Side-chain substitutions in a minibinder against an SRPBCC family protein

The target is an SRPBCC family protein from Myxococcia, possibly a single domain of it: MPTVRVEEIVDAPRDALFAVLTDHEGADRFGGVQSCTIIRDGKPERNGLGAVRRVHLGGPAVLDEEIVVFDPPAVYEYRVIRARPLPVKHTLGRVELEALDANRTKVTWVSTFEITVPVVGKRIGNHAAPRFERAFRSTIRTAATLALGAAA

The starting binder has 72 residues: NKERRREKIEAIIAQADEILRFFEEMMRAKKERRNRDDDSDDDFFADFFDDDFFIDIMKPLRKFREFLLKKL

In silico complex, binder last:
């Protein structure tokens, strides 16, 4: 089962970076995301625990992701609860932010998934893993840029 | 039993058809962008549907679907 793990150090305050990364309906600002809509509000925070975000990746590709851990500004976890058209088993989705100082944050993003397609599921997963790694790094870097704009 | 086995095979074929249709749509969309000479990088998965994807994933999945059709 592929696990994608990225670590990035970015020049952005942790609180601002977490707010950008968890602004789910603003996720179309990130490469690879066509749109993202909250289809179930979290409680007590709309973007937080229990929220379900519907992510359109392009064409017919859709992921519904539930927020299952929400501890701002340090960590959140999500799970893919529905995926179309590819059947996906997703066992870990975790984004963790460590403040190195007031202006620098270390982000660790981990995702463990299995593409449950007969014959080729493993191959699809192995093909996807390095591409998701690049997507995660790009998202973190874009989020840092946006966080600096907001913090000004 | 025979009917239960047939239903399982038909469900797997239907899943494979949906997945192949998705991949074919994505590959067509990538080809259309190349024909317009539009090299925008807003499609993060643009390099996902490359020649290796066709050889390693699509061709074996098509062959598996054909094999299952013969078993109905």

Every structure and outcome described here comes from computation, and nothing has been measured in an experiment.

What happens when the binder's second helix receives Phe64Tyr? The substitution is predicted to be neutral, and the starting design remains the baseline, the best design so far, from which each candidate is made and against which it is judged. Either ring rests against target Pro118 and Val119, so the added hydroxyl seems to offer this nonpolar patch little and cost it little.

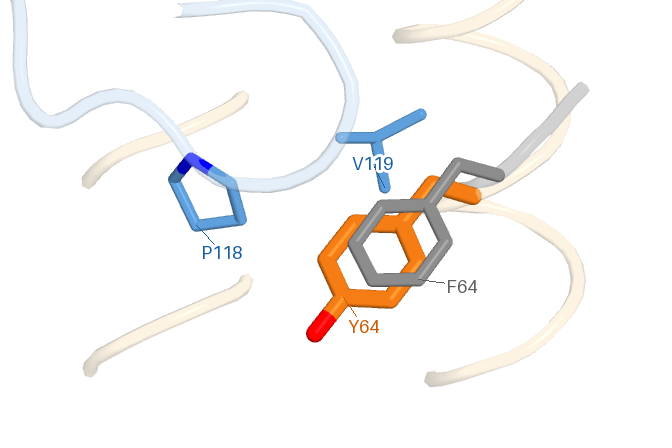
Phe64Tyr beside target Pro118 and Val119, with the old side chain in gray, the new one in orange and target residues in blue. Each close-up shows one of several predicted models, with close polar atoms joined by dashes; a bond that most other predictions lack is treated as absent in the text.

How do Gln15Asn, Ile19Leu and Glu25Gln fare together in the first helix? They are computed to be unfavorable and are dropped. Binder Ile19 lies against target Leu86 and Val117, whereas leucine keeps only Val117, and the faint contacts of positions 15 and 25 fade. Farther away, binder Asp47 and Asp50 lose their salt bridges to target Arg131, although binder Phe44 gains backbone hydrogen bonds. Leucine's different branching may matter, but its effect is not isolated.

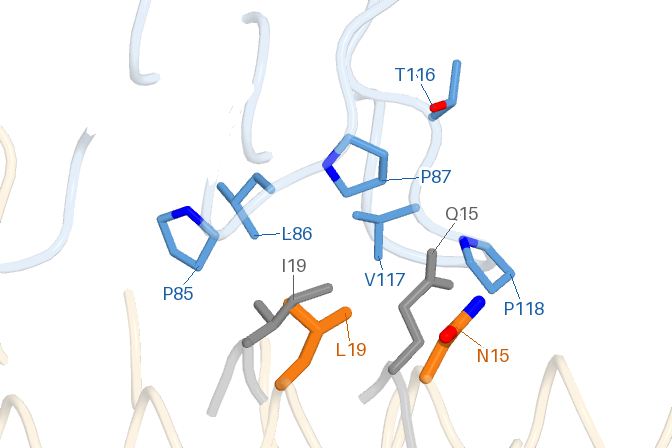
Ile19Leu and Gln15Asn near target Leu86, Pro87, Val117 and Pro118.

What if Phe22Tyr and Phe48Tyr add hydroxyls to two rings? The candidate is inferior by the score. In the first helix, Tyr22 keeps target Pro85 but gives up target Pro60 and Ala61. In the binder's loop, Tyr48 stays against target His127, Ala128 and Arg131, trading a backbone hydrogen bond with His127 for a hydrogen bond to the backbone of target Ile124. Burying a polar group may be costly at either position.

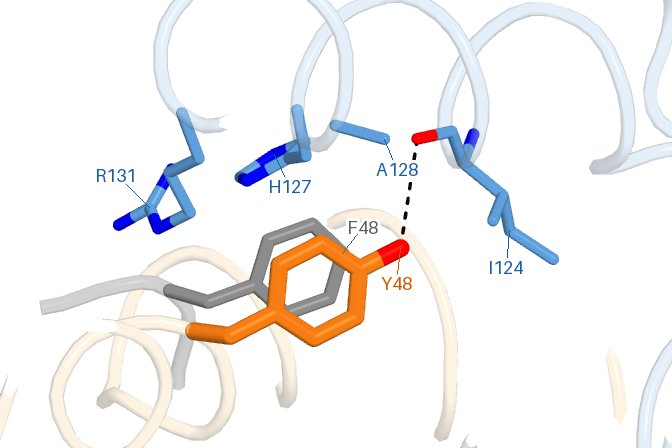
Phe48Tyr among target Ile124, His127, Ala128 and Arg131.

What does lengthening a loop side chain with Asp50Glu do? It is predicted to strengthen binding, and this candidate becomes the baseline. Both acids form a salt bridge with target Arg131, so the visible differences lie elsewhere. Binder Asp43 now meets target Gln34 and Gly58, and binder Phe44 bonds backbone to backbone with target Leu57, while binder Ile57 loses some contact. The extra methylene may let the loop settle without breaking the charge pair.

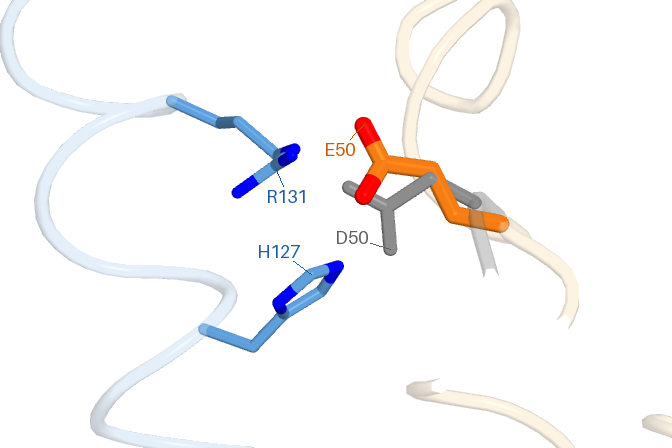
Asp50Glu next to target His127 and Arg131.

Where do Asp43Asn, Phe53Tyr and Phe64Trp take the design? Binding is predicted to weaken, so the baseline stands. Asn43 still touches target Gln34 and Gly58, and Trp64 still covers target Pro118 and Val119. Tyr53, in the second helix, retains target His127 but loses Ile124. That missing hydrophobic contact is one possible cause, alongside the lost charge at 43 and the larger ring at 64.

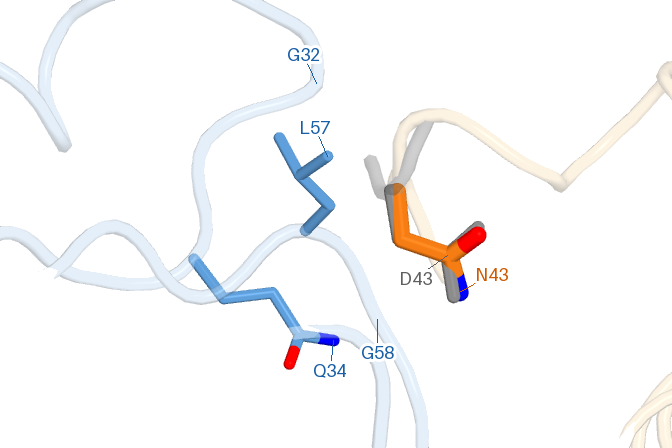
Asp43Asn with target Gly32, Gln34, Leu57 and Gly58.

How does the loop respond to Asp43Ala with Phe48Met? The pair is predicted to be deleterious. Alanine lets go of target Gln34 and Gly58, while methionine lies against target Arg131 and Phe132, no longer covering His127 and Ala128 as the ring does. Binder Phe44 also parts from target Leu57, and binder Asp47 loses its salt bridge to Arg131, which suggests a less well seated loop.

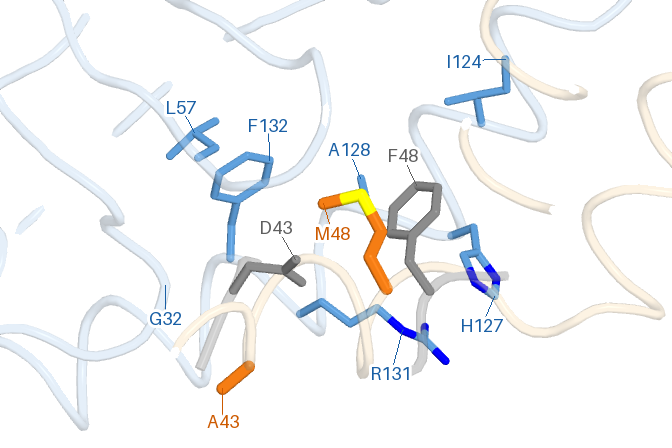
Phe48Met and Asp43Ala near target Leu57, His127, Ala128, Arg131 and Phe132.

What follows from Phe23Leu alone? This substitution is computed to be unfavorable. From the first helix, Phe23 reaches both Leu86 in a target loop and Ile124 in a target helix, while leucine makes no lasting contact. Being hydrophobic is apparently not enough here, and the ring's reach seems necessary to span the gap.

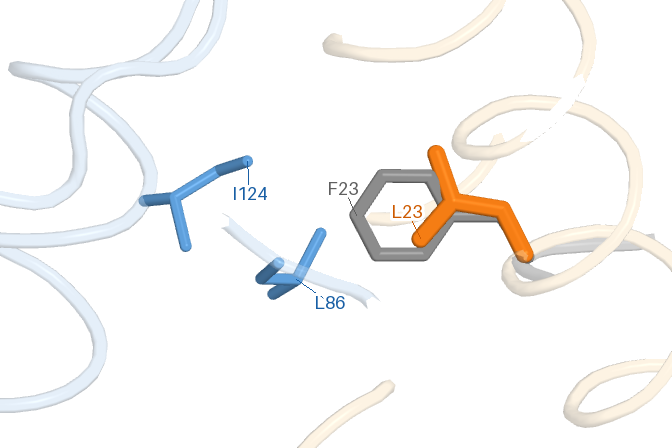
Phe23Leu with target Leu86 and Ile124.

What if neighbors exchange side chains through Asp43Phe and Phe44Asp? The result is inferior to the baseline by the score. Phe44 nestles among target Gly32, Leu57, Arg131 and Phe132, but aspartate there only grazes Leu57 and Gly58 and lacks the backbone bond. Position 43 shifts from target Gln34 and Gly58 to Gly31 and Gly32. A ring moved by one residue probably cannot fill the same space.

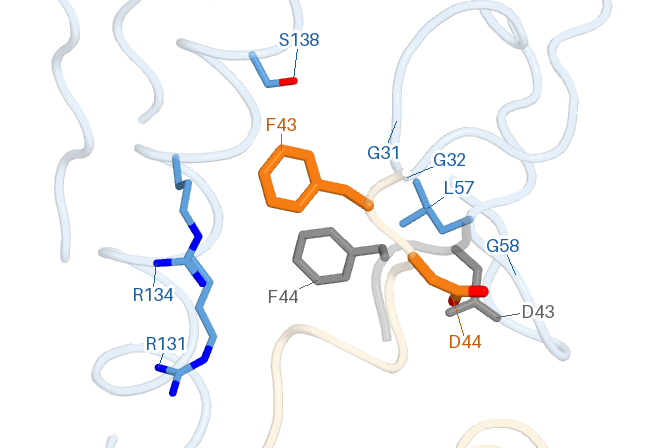
Phe44Asp and Asp43Phe near target Gly31, Gly32, Leu57, Gly58 and Arg131.

How does a binder carrying Met26Gln, Phe44Ile and Pro60Phe compare? It is predicted to bind far more weakly. Ile44 loses the backbone bond to target Leu57 and sits against target Gly31, Arg131, Arg134 and Ala135. Gln26 meets the target's own Pro60, and binder Phe60 adds target Val119 to Val120, yet binder Phe22 and Phe23 both lose contacts. The disturbance is widespread and cannot be assigned to one substitution.

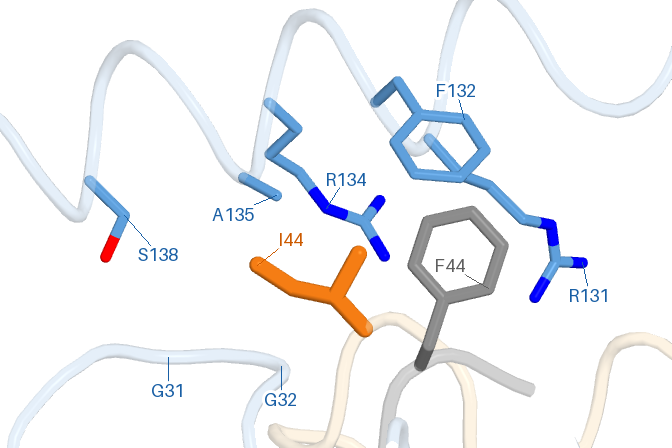
Phe44Ile amid target Gly31, Gly32, Arg131, Phe132, Arg134 and Ala135.

What comes of Gln15Leu, Phe45Trp and Ile57Trp? The combination is computed to be highly unfavorable. In the baseline, binder Phe45 fits against target Leu57, Gly58 and Ala61, binder Ile57 lies on target Val120 and Ile124, and Gln15 hardly reaches the target. The candidate cannot be placed reliably, so its contacts are unknown. Crowding by the tryptophans is plausible but remains a guess.

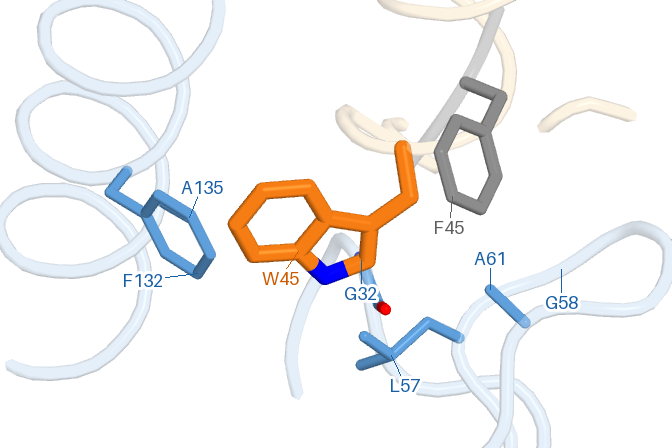
Phe45Trp shown with target Leu57, Gly58, Ala61 and Phe132.

And if Phe23Leu is paired with Leu61Trp? This candidate is far inferior by the score. It too has no dependable position on the target. Phe23Leu is already unfavorable alone, so the larger setback suggests that tryptophan adds trouble, perhaps by being too bulky where binder Leu61 meets target Val117.

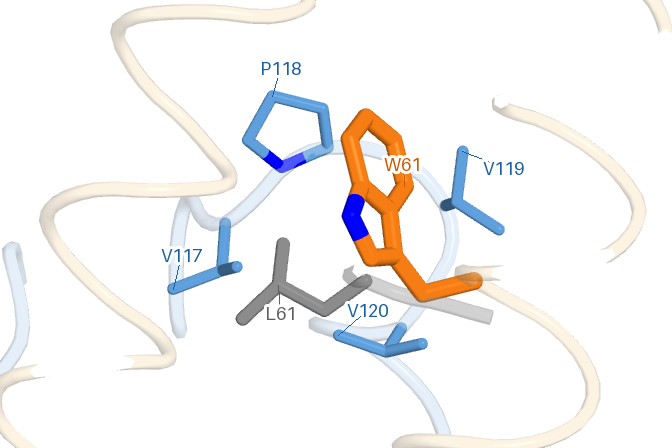
Leu61Trp near target Val117, Pro118, Val119 and Val120.

What does Phe64Thr do by itself? It is predicted to weaken binding greatly. Where the ring covers target Pro118 and Val119, threonine merely brushes Val119, and binder Leu61 also slips off target Val117. Since tyrosine is tolerated, this target loop seems to need a broad surface that a small polar side chain cannot supply.

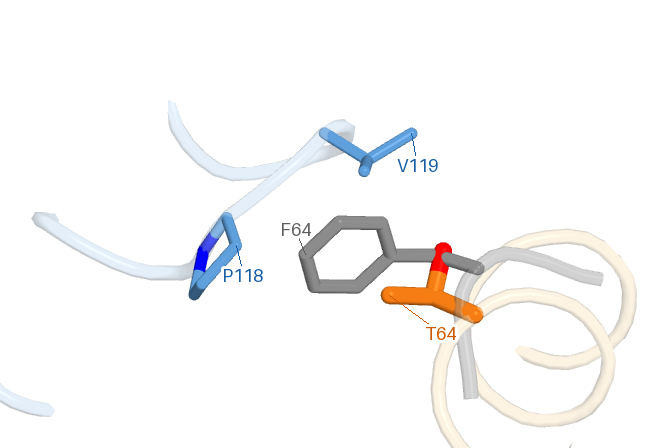
Phe64Thr beside target Pro118 and Val119.

How do Ile19Thr and Phe48Trp perform together? They are predicted to be beneficial, and both enter the baseline. Threonine, branched at the same carbon as isoleucine, keeps target Leu86 and Val117. Tryptophan preserves the contacts with target His127, Ala128 and Arg131, including the backbone hydrogen bond to His127, and extends to Ile124. Binder Ile12 and Gln15 also settle onto target Pro118 and Pro87, respectively. The wider ring is an appealing explanation, though neither substitution is tested alone.

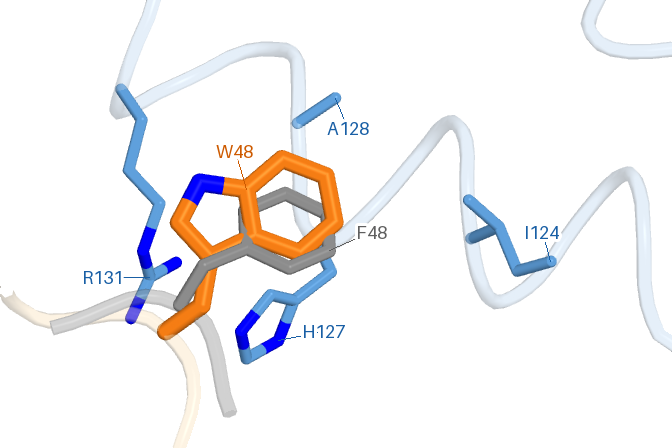
Phe48Trp among target Ile124, His127, Ala128 and Arg131.

What is the effect of Phe44Gln? It is predicted to be deleterious and is not kept. Glutamine holds none of the ring's contacts with target Gly32, Leu57, Arg131 and Phe132, and the backbone bond to Leu57 disappears. Binder neighbors Asp43 and Phe45 also leave target Gly58. As with the aspartate and isoleucine candidates, the likely lesson is that the ring positions this stretch of loop.

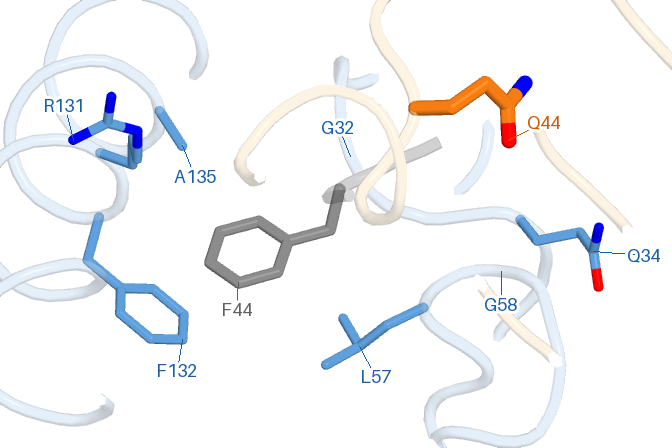
Phe44Gln with target Gly32, Leu57, Gly58, Arg131 and Phe132.

What about Glu18Thr, Ala29Leu and Phe67Lys? The candidate is superior by the score, and all three are carried forward. Thr18 touches target Pro85 as glutamate does, Leu29 just grazes target Gly59 where alanine has no stable contact, and neither residue at 67 engages the target. Lysine may suit a position away from the interface better than phenylalanine, but the contacts do not explain the gain.

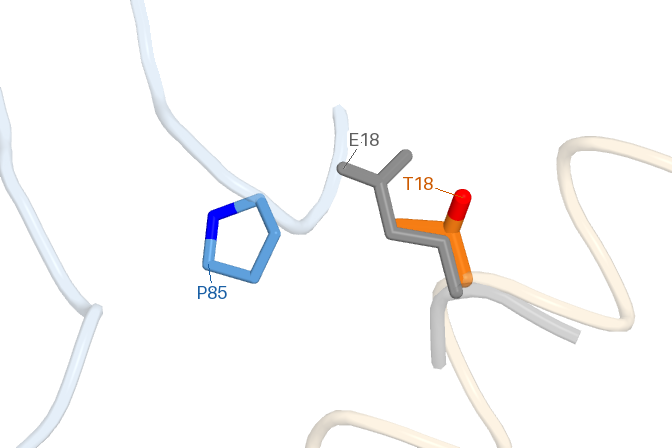
Glu18Thr beside target Pro85.

How does the second helix take Ile57Glu with Phe64Tyr? The pair is computed to be unfavorable. Binder Glu57 keeps target Val120 and forms a salt bridge with target Arg123, but gives up Ile124. Tyr64 retains target Pro118 and Val119, while binder Phe22, Phe23 and Met26 each lose contact area. Because Phe64Tyr is neutral on an earlier baseline, suspicion falls on the charge introduced beside a hydrophobic patch.

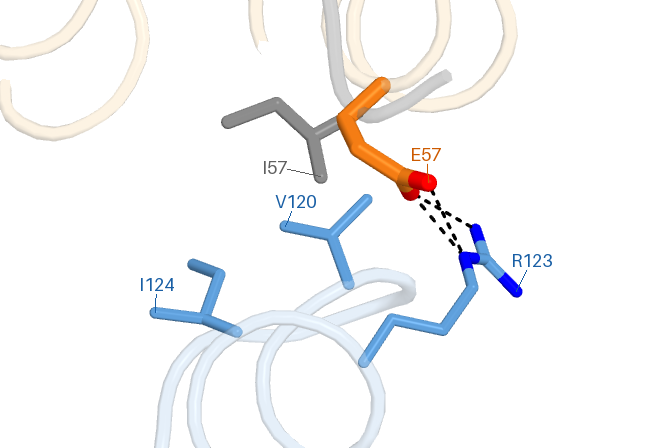
Ile57Glu with target Val120, Arg123 and Ile124.

What if Ile57Glu comes with Ile12Thr and Ala46Val instead? These substitutions are predicted to weaken binding. Position 12 stays on target Pro118, and position 46 remains clear of the target. Binder Glu57 again exchanges target Ile124 for the salt bridge to Arg123, and the first helix shifts its contacts, with Phe23 leaving target Leu86 and gaining Val120. The new charge pair may not repay the lost packing.

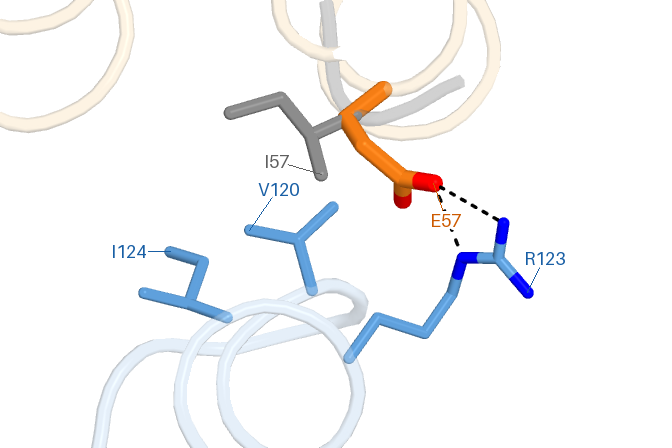
Ile57Glu in this candidate, near target Val120, Arg123 and Ile124.

Where do Phe23Leu, Trp48Phe and Pro60Ala leave the binder? By the score, it is far inferior to the baseline. Leu23 again misses target Leu86 and Ile124, and the smaller ring at 48 also gives up Ile124. Binder position 60 only skims the target with either side chain. Withdrawing both large side chains from Ile124 may compound the harm, although an effect of removing the proline cannot be excluded.

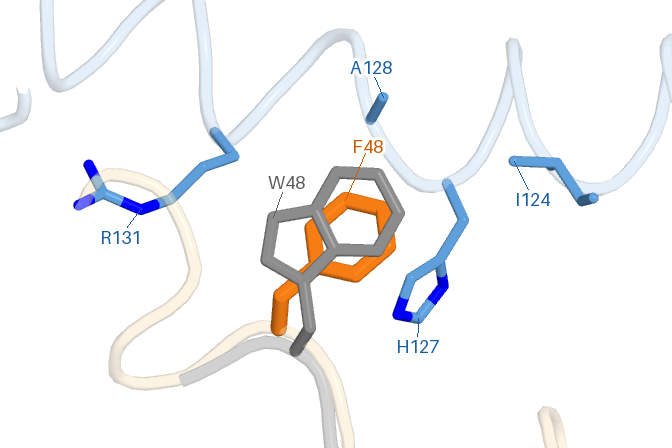
Trp48Phe among target Ile124, His127, Ala128 and Arg131.

What results from Asp43Val, Ala46Val and Ile57Glu? The set is predicted to be deleterious, and the baseline is unchanged. Val43 replaces contacts to target Gln34 and Gly58 with a backbone hydrogen bond to target Gly32, and Val46 finds no partner. Binder Glu57 once more pairs with target Arg123 and leaves Ile124. The recurring pattern points toward the glutamate, though it is never tried alone.

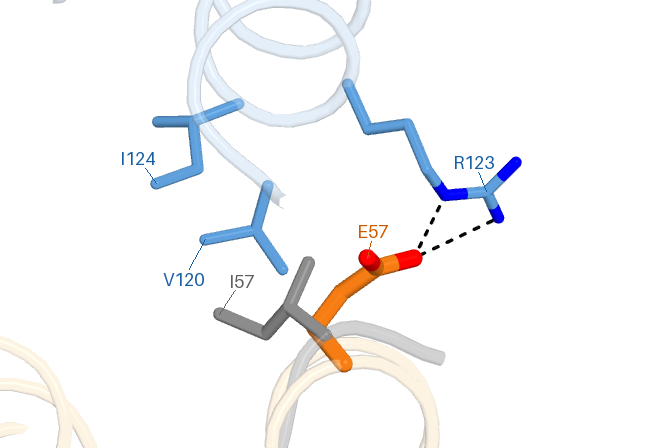
Ile57Glu alongside target Val120, Arg123 and Ile124.

The best design overall carries Glu18Thr, Ile19Thr, Ala29Leu, Phe48Trp, Asp50Glu and Phe67Lys. It is far superior to the start by the score, and its interface is predicted with confidence.

Its sequence is: NKERRREKIEAIIAQADTTLRFFEEMMRLKKERRNRDDDSDDDFFADWFEDDFFIDIMKPLRKFREKLLKKL

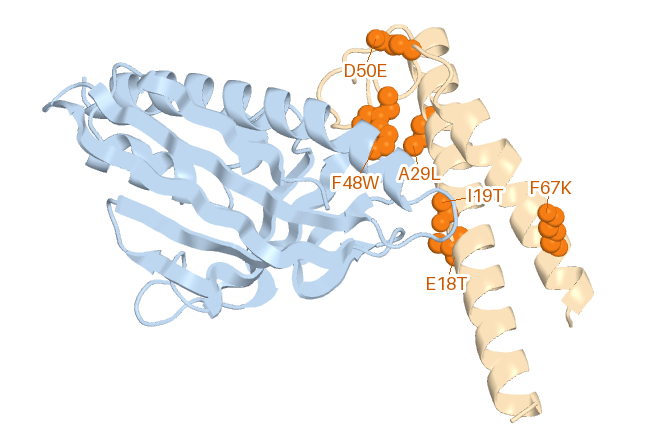
The whole final complex, with the target in pale blue, the binder in pale orange and the side chains that differ from the start as orange spheres.

For this target, the predictions favor aromatic side chains spread across both binder helices and the loop. Single substitutions give the clearest evidence: phenylalanine at 23 to span target Leu86 and Ile124, phenylalanine at 44 against target Leu57 and Phe132, and phenylalanine or tyrosine at 64 over target Pro118 and Val119. Combined substitutions suggest keeping Phe22, Phe45, Trp48 and Phe53 in the binder, with a beta-branched residue at 19 and medium-sized aliphatic side chains at 57 and 61.

Around these nonpolar contacts, the predictions favor an acidic binder loop. Asp47 pairs with target Arg131 and Arg134, and Asp43 rests on target Gln34 and Gly58. Glutamate is preferred to aspartate at 50, although its salt bridge is not among the final contacts. The predictions disfavor replacing the interface rings with smaller side chains and, less certainly, placing tryptophan at 45, 57 or 61 or trading the hydrophobic contact at binder position 57 for a salt bridge.